The target was a PemK-like protein from a Vulcanimicrobiota bacterium.

Target sequence: MTPGSIVVVDWRDALPESGEPSKQRPAVVVGRGDLFHGDFGYLLVVPLTGDAAMCIAEASVEVPPTRENYCSKRCYALSWNVQSVPKRRVRATEARVTAAELKAIRDQIARLVER

Starting binder sequence: GIKEMLKNMLRILKEDPENFQENAFALRQELLEEARAQGPEEEKEMRKYLDEIHEIALKNQKDLEKFFEEAEKLVERI

Predicted structure:
Amino acid sequence: MTPGSIVVVDWRDALPESGEPSKQRPAVVVGRGDLFHGDFGYLLVVPLTGDAAMCIAEASVEVPPTRENYCSKRCYALSWNVQSVPKRRVRATEARVTAAELKAIRDQIARLVER
Amino acid sequence: GIKEMLKNMLRILKEDPENFQENAFALRQELLEEARAQGPEEEKEMRKYLDEIHEIALKNQKDLEKFFEEAEKLVERI
Repeated sequence: MTPGSIVVVDWRDALPESGEPSKQRPAVVVGRGDLFHGDFGYLLVVPLTGDAAMCIAEASVEVPPTRENYCSKRCYALSWNVQSVPKRRVRATEARVTAAELKAIRDQIARLVER
Repeated sequence: GIKEMLKNMLRILKEDPENFQENAFALRQELLEEARAQGPEEEKEMRKYLDEIHEIALKNQKDLEKFFEEAEKLVERI
């Protein structure tokens, strides 16, 4: 799993006692490969959704559907919702966003934490 | 078999249109992994049909009912 890969993350609820079923949702790997490698047990990801209502201007990137990303309609990478996730919750796919999309997501994250 | 697995995928997608894209990602990966566990030829065949279904989705991005009509016809011919 490399930067720009789309993965499926098992988003078990934040409250395990809730009894809510687990949800498997796509996400884009955005963490640097030289930092998130080997036996380090986490990835840095942003969620990928078809729900435009989740977008924030300058903090979400549109991802139009392509053969390479396996989206069926326009999706959105939610840069504002960047998260670390344990690799055990992550399932690799062959899907990827473009290099330009990855750069846009990373630029948005950088600006969100900018001084 | 492949036919029944793909029919079940389409049923799940049809029954939960609000989560169509998210379910499509998860189900594609699940079906490929299940087919891979059976062998490389089974994975190749599943990937072929999943890719054909995705092509139908790309052609019908704005018309989900037409997507299901076309995809269900494809799966019935398996």

All structures were predicted, and the effect of each change was inferred from those predictions rather than measured.

## Mutant 1: position 58

Changing the binder's L to R at position 58, in helix 3, reduced predicted binding. The leucine had rested against target P65, T66 and R67. Arginine still reached the first two, but it placed a positive charge beside target R67, and repulsion between them probably accounted for the loss. The starting design remained the current lead.

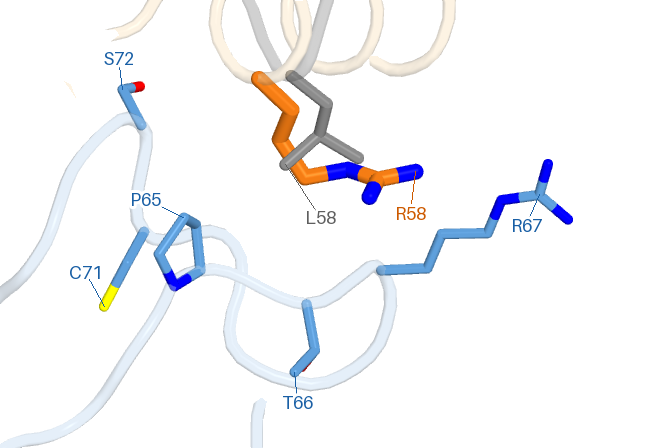
L to R at position 58 near target P65, T66 and R67, with the old side chain in gray, the new one in orange and target residues in blue. Here and below, any dashes link polar atoms that lie close in one sampled model; the text counts only contacts that most of the models share.

## Mutant 2: position 25

With F to W at position 25, in helix 2, predicted binding was greatly reduced. The phenylalanine sat in a largely hydrophobic patch formed by target I6, P26, L48, Y70 and C71. Tryptophan kept these neighbors, reached target C75 and hydrogen-bonded to the backbone of target N69. However, binder H54 lost its contacts with target R67 and C71, suggesting that the larger ring fitted only at the expense of the surrounding interface.

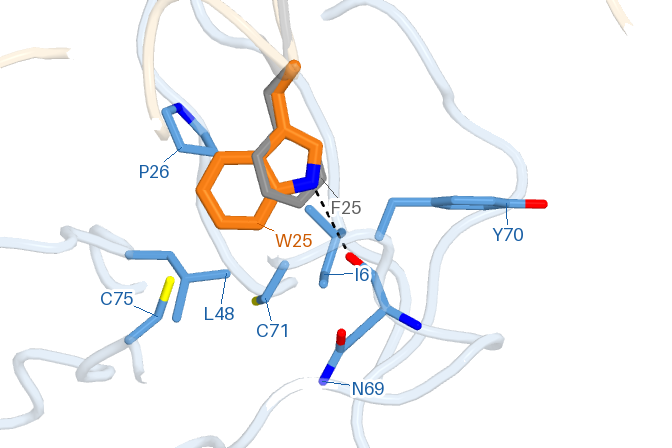
F to W at position 25, among target I6, P26, L48, N69 and Y70.

## Mutant 3: positions 26 and 57

Pairing A to S at position 26 (helix 2) with A to L at position 57 (helix 3) sharply reduced predicted binding. Serine, like the alanine before it, only grazed the target, while leucine kept the contact with target S72. Elsewhere, binder E22 lost its hydrogen bonds to target T49 and G50. Extra bulk at 57 may have shifted the binder, but neither change was tested alone.

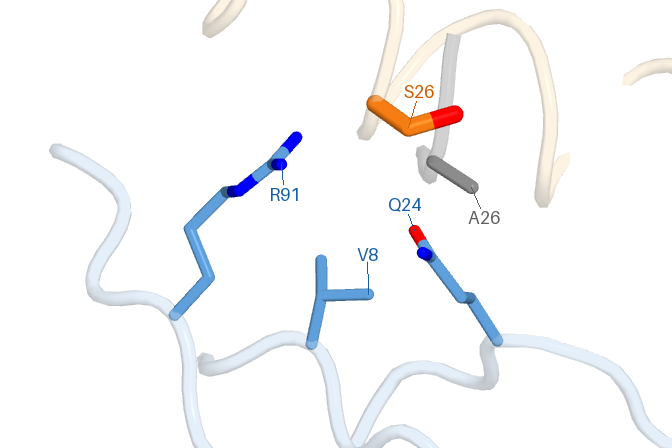
A to S at position 26, with target V8, Q24 and R91.

## Mutant 4: position 30

E to Q at position 30, in helix 2, left predicted binding essentially unchanged. Both side chains merely brushed target R91, so the negative charge probably contributed little here. Binder L58 and Q61 lost some contacts without evident cost. The change was not kept.

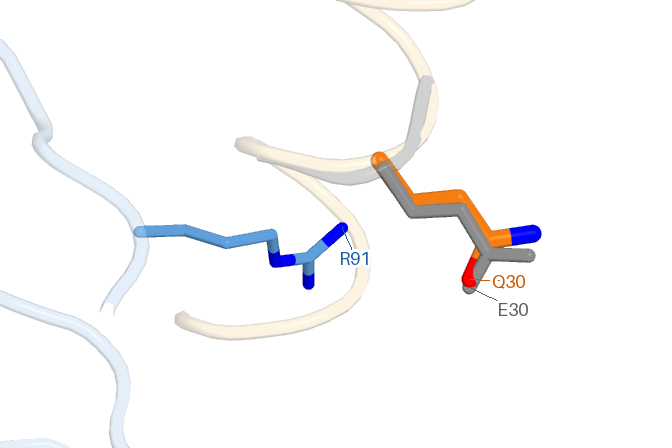
E to Q at position 30, beside target R91.

## Mutant 5: position 55

Predicted binding was about the same after E to D at position 55, in helix 3. Glutamate had both lain against target R67 and formed a salt bridge with it. The shorter aspartate kept only the salt bridge, suggesting that the charge pairing was the useful part. The current lead retained glutamate.

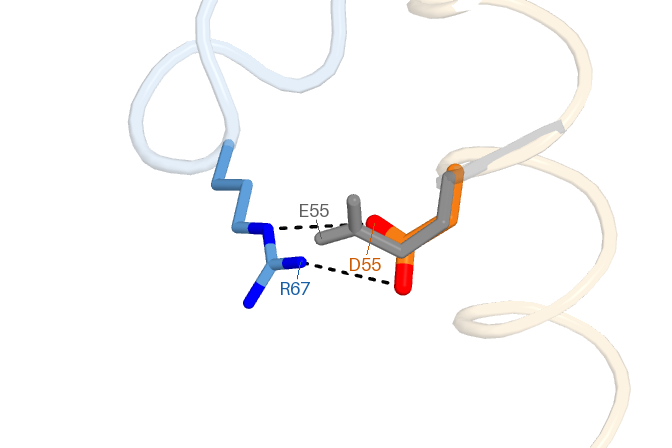
E to D at position 55, beside target R67.

## Mutant 6: positions 22 and 58

This mutant combined E to Q at position 22 (helix 2) with L to Y at position 58, and predicted binding was greatly reduced. Binder E22 had made a salt bridge to target R25 and hydrogen bonds to target T49 and the G50 backbone. Glutamine stayed against target R25 and P26 but lost all of those polar links, whereas tyrosine kept the leucine's neighbors. Removing the carboxylate seemed the likelier cause, though the pairing left this unproven.

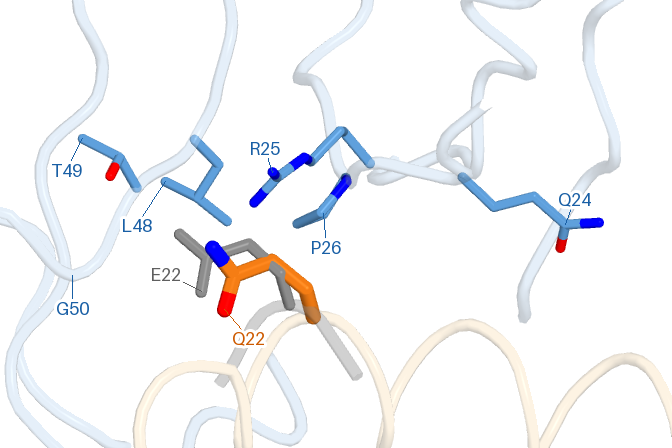
E to Q at position 22, with target R25, P26, T49 and G50.

## Mutant 7: positions 54 and 61

Together, H to K at position 54 (helix 3) and Q to E at position 61 (the following loop) reduced predicted binding. The histidine had nestled against target R67 and Y70 while hydrogen-bonding to the C71 backbone. Lysine bonded to the backbone of target T66 and C71 but did not replace the ring's packing. Residue 61 moved from target P65 to K73, and binder F20 came away from target S72. The effects of the two changes could not be separated.

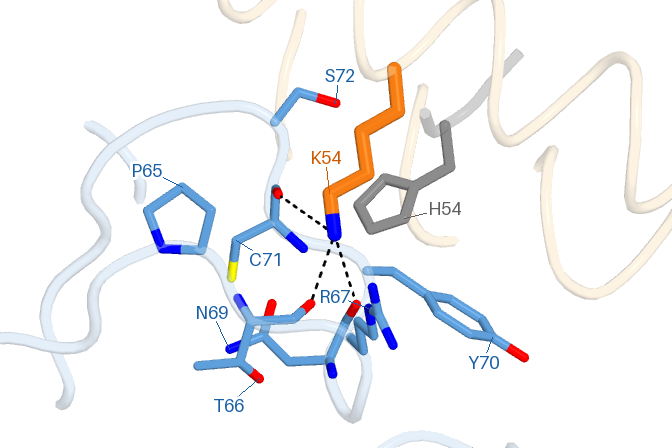
H to K at position 54, with target T66, R67, Y70 and C71.

## Mutant 8: positions 21 and 47

Q to N at position 21 (helix 2) and R to Q at position 47 (helix 3) left predicted binding roughly unchanged. Binder Q21 had contacted target C71, S72 and C75 and bonded to the S72 and K73 backbone; asparagine kept only the S72 bond. At 47, a salt bridge to target E94 became a hydrogen bond. Neither original side chain appeared essential, but the pair was not adopted.

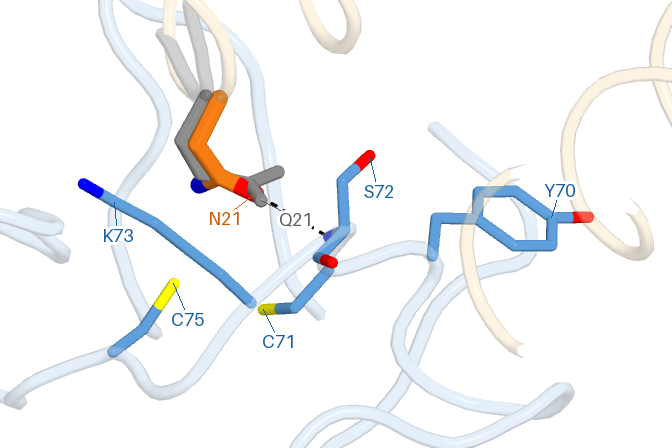
Q to N at position 21, near target C71, S72, K73 and C75.

## Mutant 9: position 20

Predicted binding was reduced by F to M at position 20, in helix 2. The aromatic ring had leaned on target S72, which methionine scarcely reached, and binder Q21 lost its hydrogen bond to the target K73 backbone. A broad, rigid ring may cover this target loop better than a flexible chain.

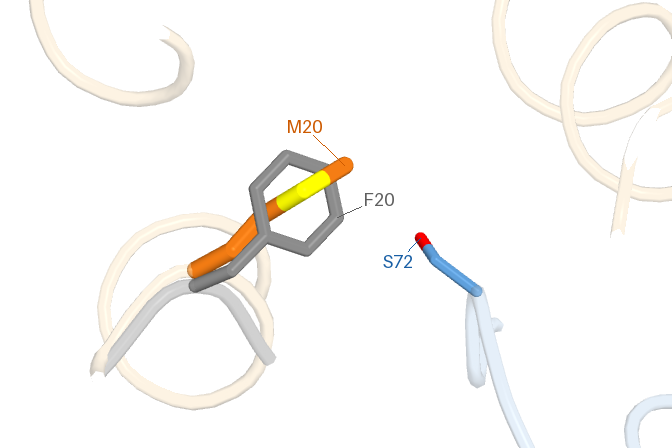
F to M at position 20, next to target S72.

## Mutant 10: position 28

Changing R to M at position 28, in helix 2, improved predicted binding. Arginine had lain against target Y70 and hydrogen-bonded to it; methionine kept the packing without the bond. Binder F25 also shifted, exchanging target L48 and C71 for V8 and T93. An uncharged side chain may be less costly to bury against the tyrosine ring. This mutant became the current lead.

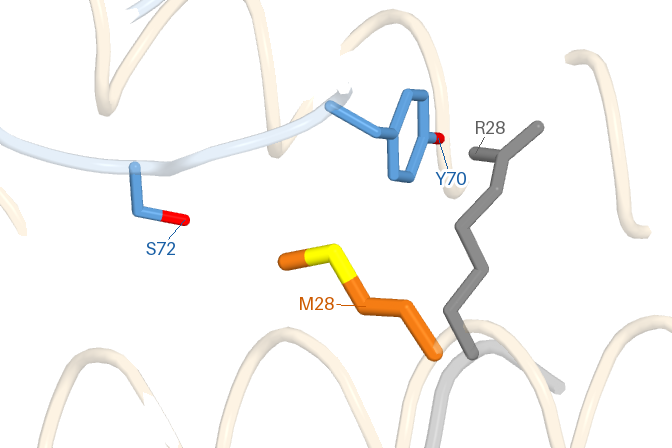
R to M at position 28, with target Y70 and S72.

## Mutant 11: positions 25 and 57

With F to K at position 25 and A to Q at position 57, predicted binding was greatly reduced. In the current lead, F25 occupied the patch lined by target I6, V8, P26, Y70, T93 and A95, and binder A57 sat against target S72. The mutant could not be placed reliably on the target, so its contacts were unknown. Burying a charge in that patch was a plausible cause, although a larger residue at 57 may also have contributed.

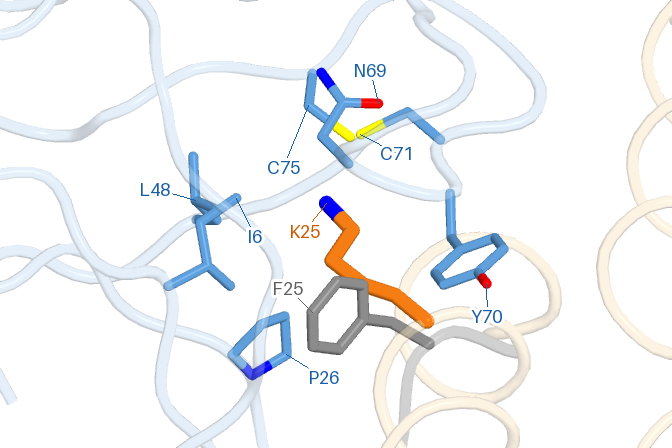
F to K at position 25, with target I6, P26, L48 and Y70.

## Mutant 12: positions 55 and 58

E to R at position 55, together with L to F at position 58, reduced predicted binding severely. Binder E55 had paired with target R67, and binder L58 had touched target P65. No dependable bound arrangement emerged for the mutant. Reversing the charge would be expected to repel target R67, but an effect of the bulkier phenylalanine could not be excluded.

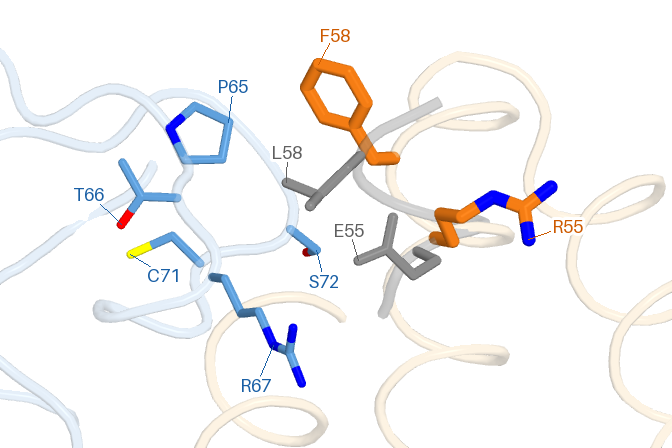
E to R at position 55 and L to F at position 58, with target P65, T66 and R67.

## Mutant 13: position 61

Made on its own, Q to E at position 61 improved predicted binding. Glutamine had touched only target P65. Glutamate kept that contact, lay against target K73, and engaged target R74 through both a salt bridge and a backbone hydrogen bond. An acid appeared to suit this basic loop, which also cast suspicion on the lysine in mutant 7, although the background differed. The current lead now carried M28 and E61.

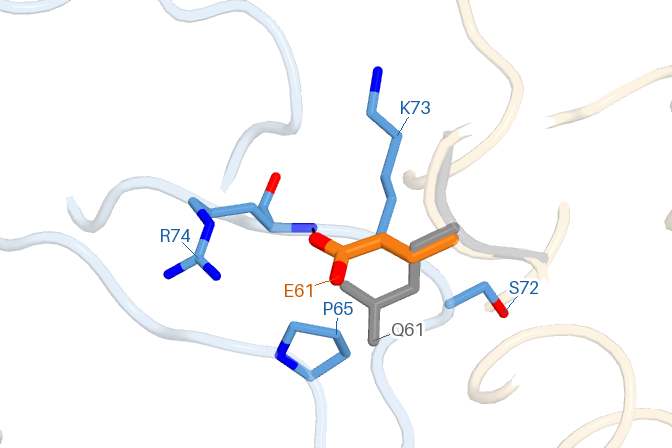
Q to E at position 61, with target P65, K73 and R74.

## Mutant 14: position 26

A to V at position 26 reduced predicted binding. Alanine had contacted target Q24; valine added target V8, and binder E30 gained a salt bridge to target R91. In exchange, binder Q29 lost target V8, while binder M28 and the L50 backbone lost their contacts with target Y70. The branched side chain may have nudged the binder away from that tyrosine.

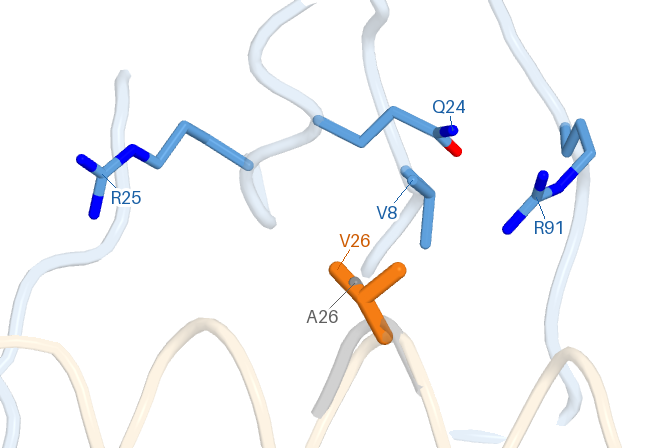
A to V at position 26, near target V8, Q24, R25 and R91.

## Mutant 15: positions 21 and 28

When Q to A at position 21 was combined with M to H at position 28, predicted binding improved. Glutamine had touched target G50, C71, K73 and C75 and made backbone hydrogen bonds, whereas alanine touched only target K73. Histidine, like methionine, rested on target Y70, though binder L50 and D51 lost their hydrogen bonds to it.

Binder F20, F25 and H54 gained contacts with target K73, C71 and R67, respectively, so the helices may have settled more snugly. Neither change could be credited alone, and both joined E61 in the current lead.

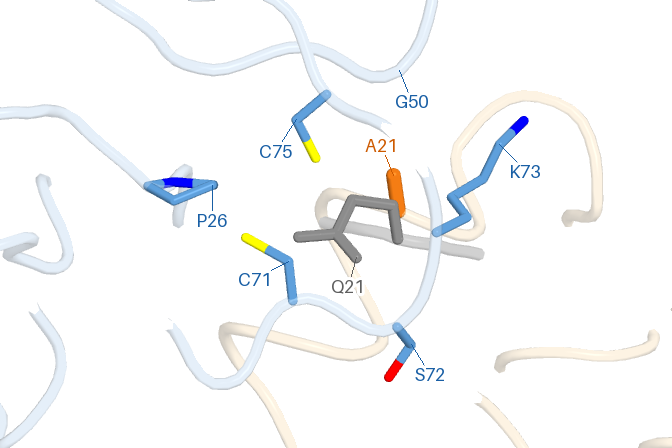
Q to A at position 21, with target G50, C71, S72, K73 and C75.

## Mutant 16: position 21

After A to E at position 21, predicted binding was reduced. Glutamate reached well beyond alanine's contact with target K73, restoring much of the earlier glutamine's network, including the bonds to the target S72 and K73 backbone. Yet binder F20 lost target K73, and binder F25 lost target C71. The added contacts perhaps failed to repay the cost of burying a charge and disturbing the aromatic packing.

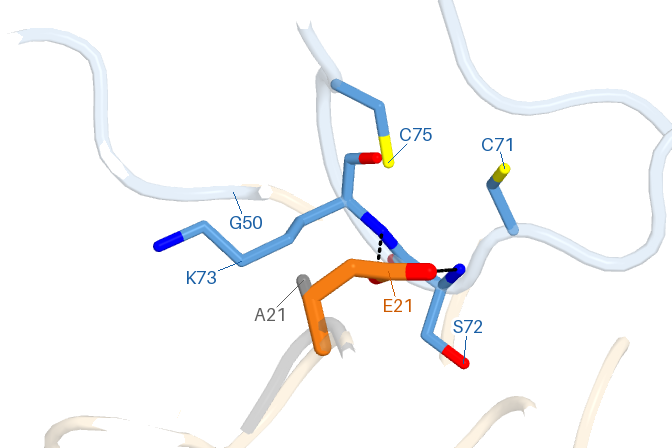
A to E at position 21, among target G50, C71, S72, K73 and C75.

## Mutant 17: positions 19 and 54

N to I at position 19, in the loop before helix 2, plus H to E at position 54 greatly reduced predicted binding. Isoleucine made fuller contact with target R25 than asparagine had. Glutamate hardly engaged the target, giving up the histidine's packing against target R67 and Y70 and its bond to the C71 backbone. Binder F20 and F25 lost contacts too. The pattern pointed toward position 54 without isolating it.

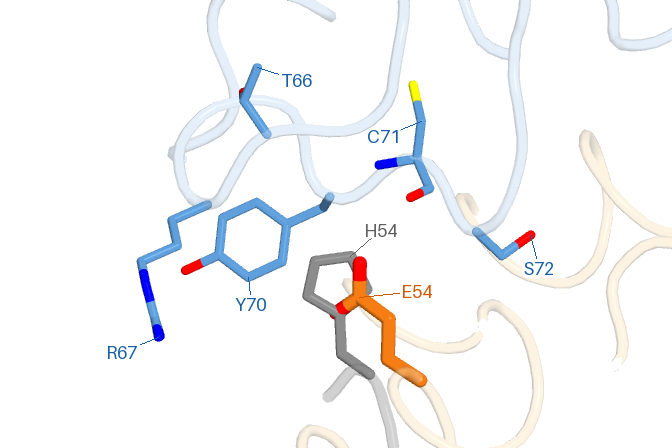
H to E at position 54, with target R67, Y70, C71 and S72.

## Mutant 18: position 54

The single change H to Y at position 54 brought a large reduction in predicted binding. Tyrosine contacted target Y70 and C71 and bonded to the T66 and C71 backbone, but it no longer lay against target R67. Binder F20 came off target S72 and K73, and binder F25 off target C71. The site seemed to need histidine's compact shape, with a larger ring displacing other parts of the interface.

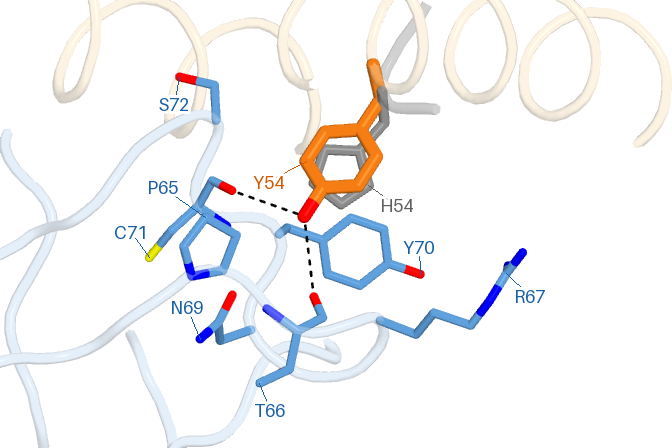
H to Y at position 54, near target T66, R67, Y70 and C71.

## Mutant 19: position 26

A to V at position 26, now alongside A21 and H28, left predicted binding about the same. Valine added target V8 and R25 to the existing Q24 contact, and binder E30 again paired with target R91, while binder F25 lost target C71. This time residue 28 stayed on target Y70, which may explain why valine was tolerated here but not in mutant 14. Alanine was retained.

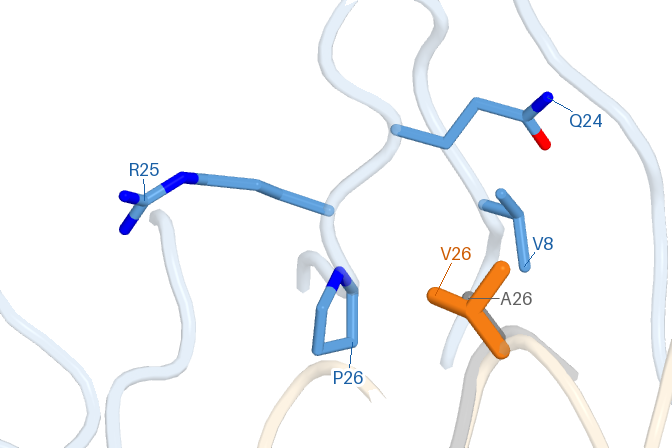
A to V at position 26, with target V8, Q24, R25 and P26.

## The final design

The best design was mutant 15, with greatly improved predicted binding over the start and a confidently modelled interface. It carried Q to A at position 21, R to H at position 28 (by way of M), and Q to E at position 61.

Final binder sequence: GIKEMLKNMLRILKEDPENFAENAFALHQELLEEARAQGPEEEKEMRKYLDEIHEIALKNEKDLEKFFEEAEKLVERI

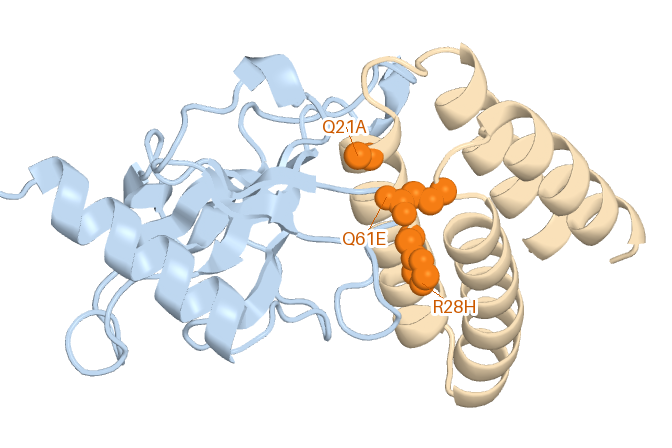
The final complex, with the target in pale blue, the binder in pale orange and side chains that differ from the start as orange spheres.

## What this target wants from a binder

On binder helix 2, the predictions favored phenylalanine at 25 for the hydrophobic patch around target I6, V8, P26 and Y70, and another at 20 against target S72 and K73. Methionine or histidine at 28 suited target Y70. Alanine was preferred to glutamate at 21, and valine offered no gain over alanine at 26. On helix 3, the favored arrangement was histidine at 54 against target R67 and Y70, with alanine at 57 and leucine at 58, although 57 was only varied alongside other changes.

Around this core, the predictions favored acids facing the target's arginines: binder E22 at target R25 (tested only in a pair), glutamate or aspartate at 55 for target R67, and binder E61 at target R74. They disfavored positive charge near target R67 and larger rings at 25 or 54, and the mutant with lysine at 25 also fared poorly. Extra contacts at one position were generally no help to predicted binding when they disturbed the packing of binder F20, F25, H54 or residue 28.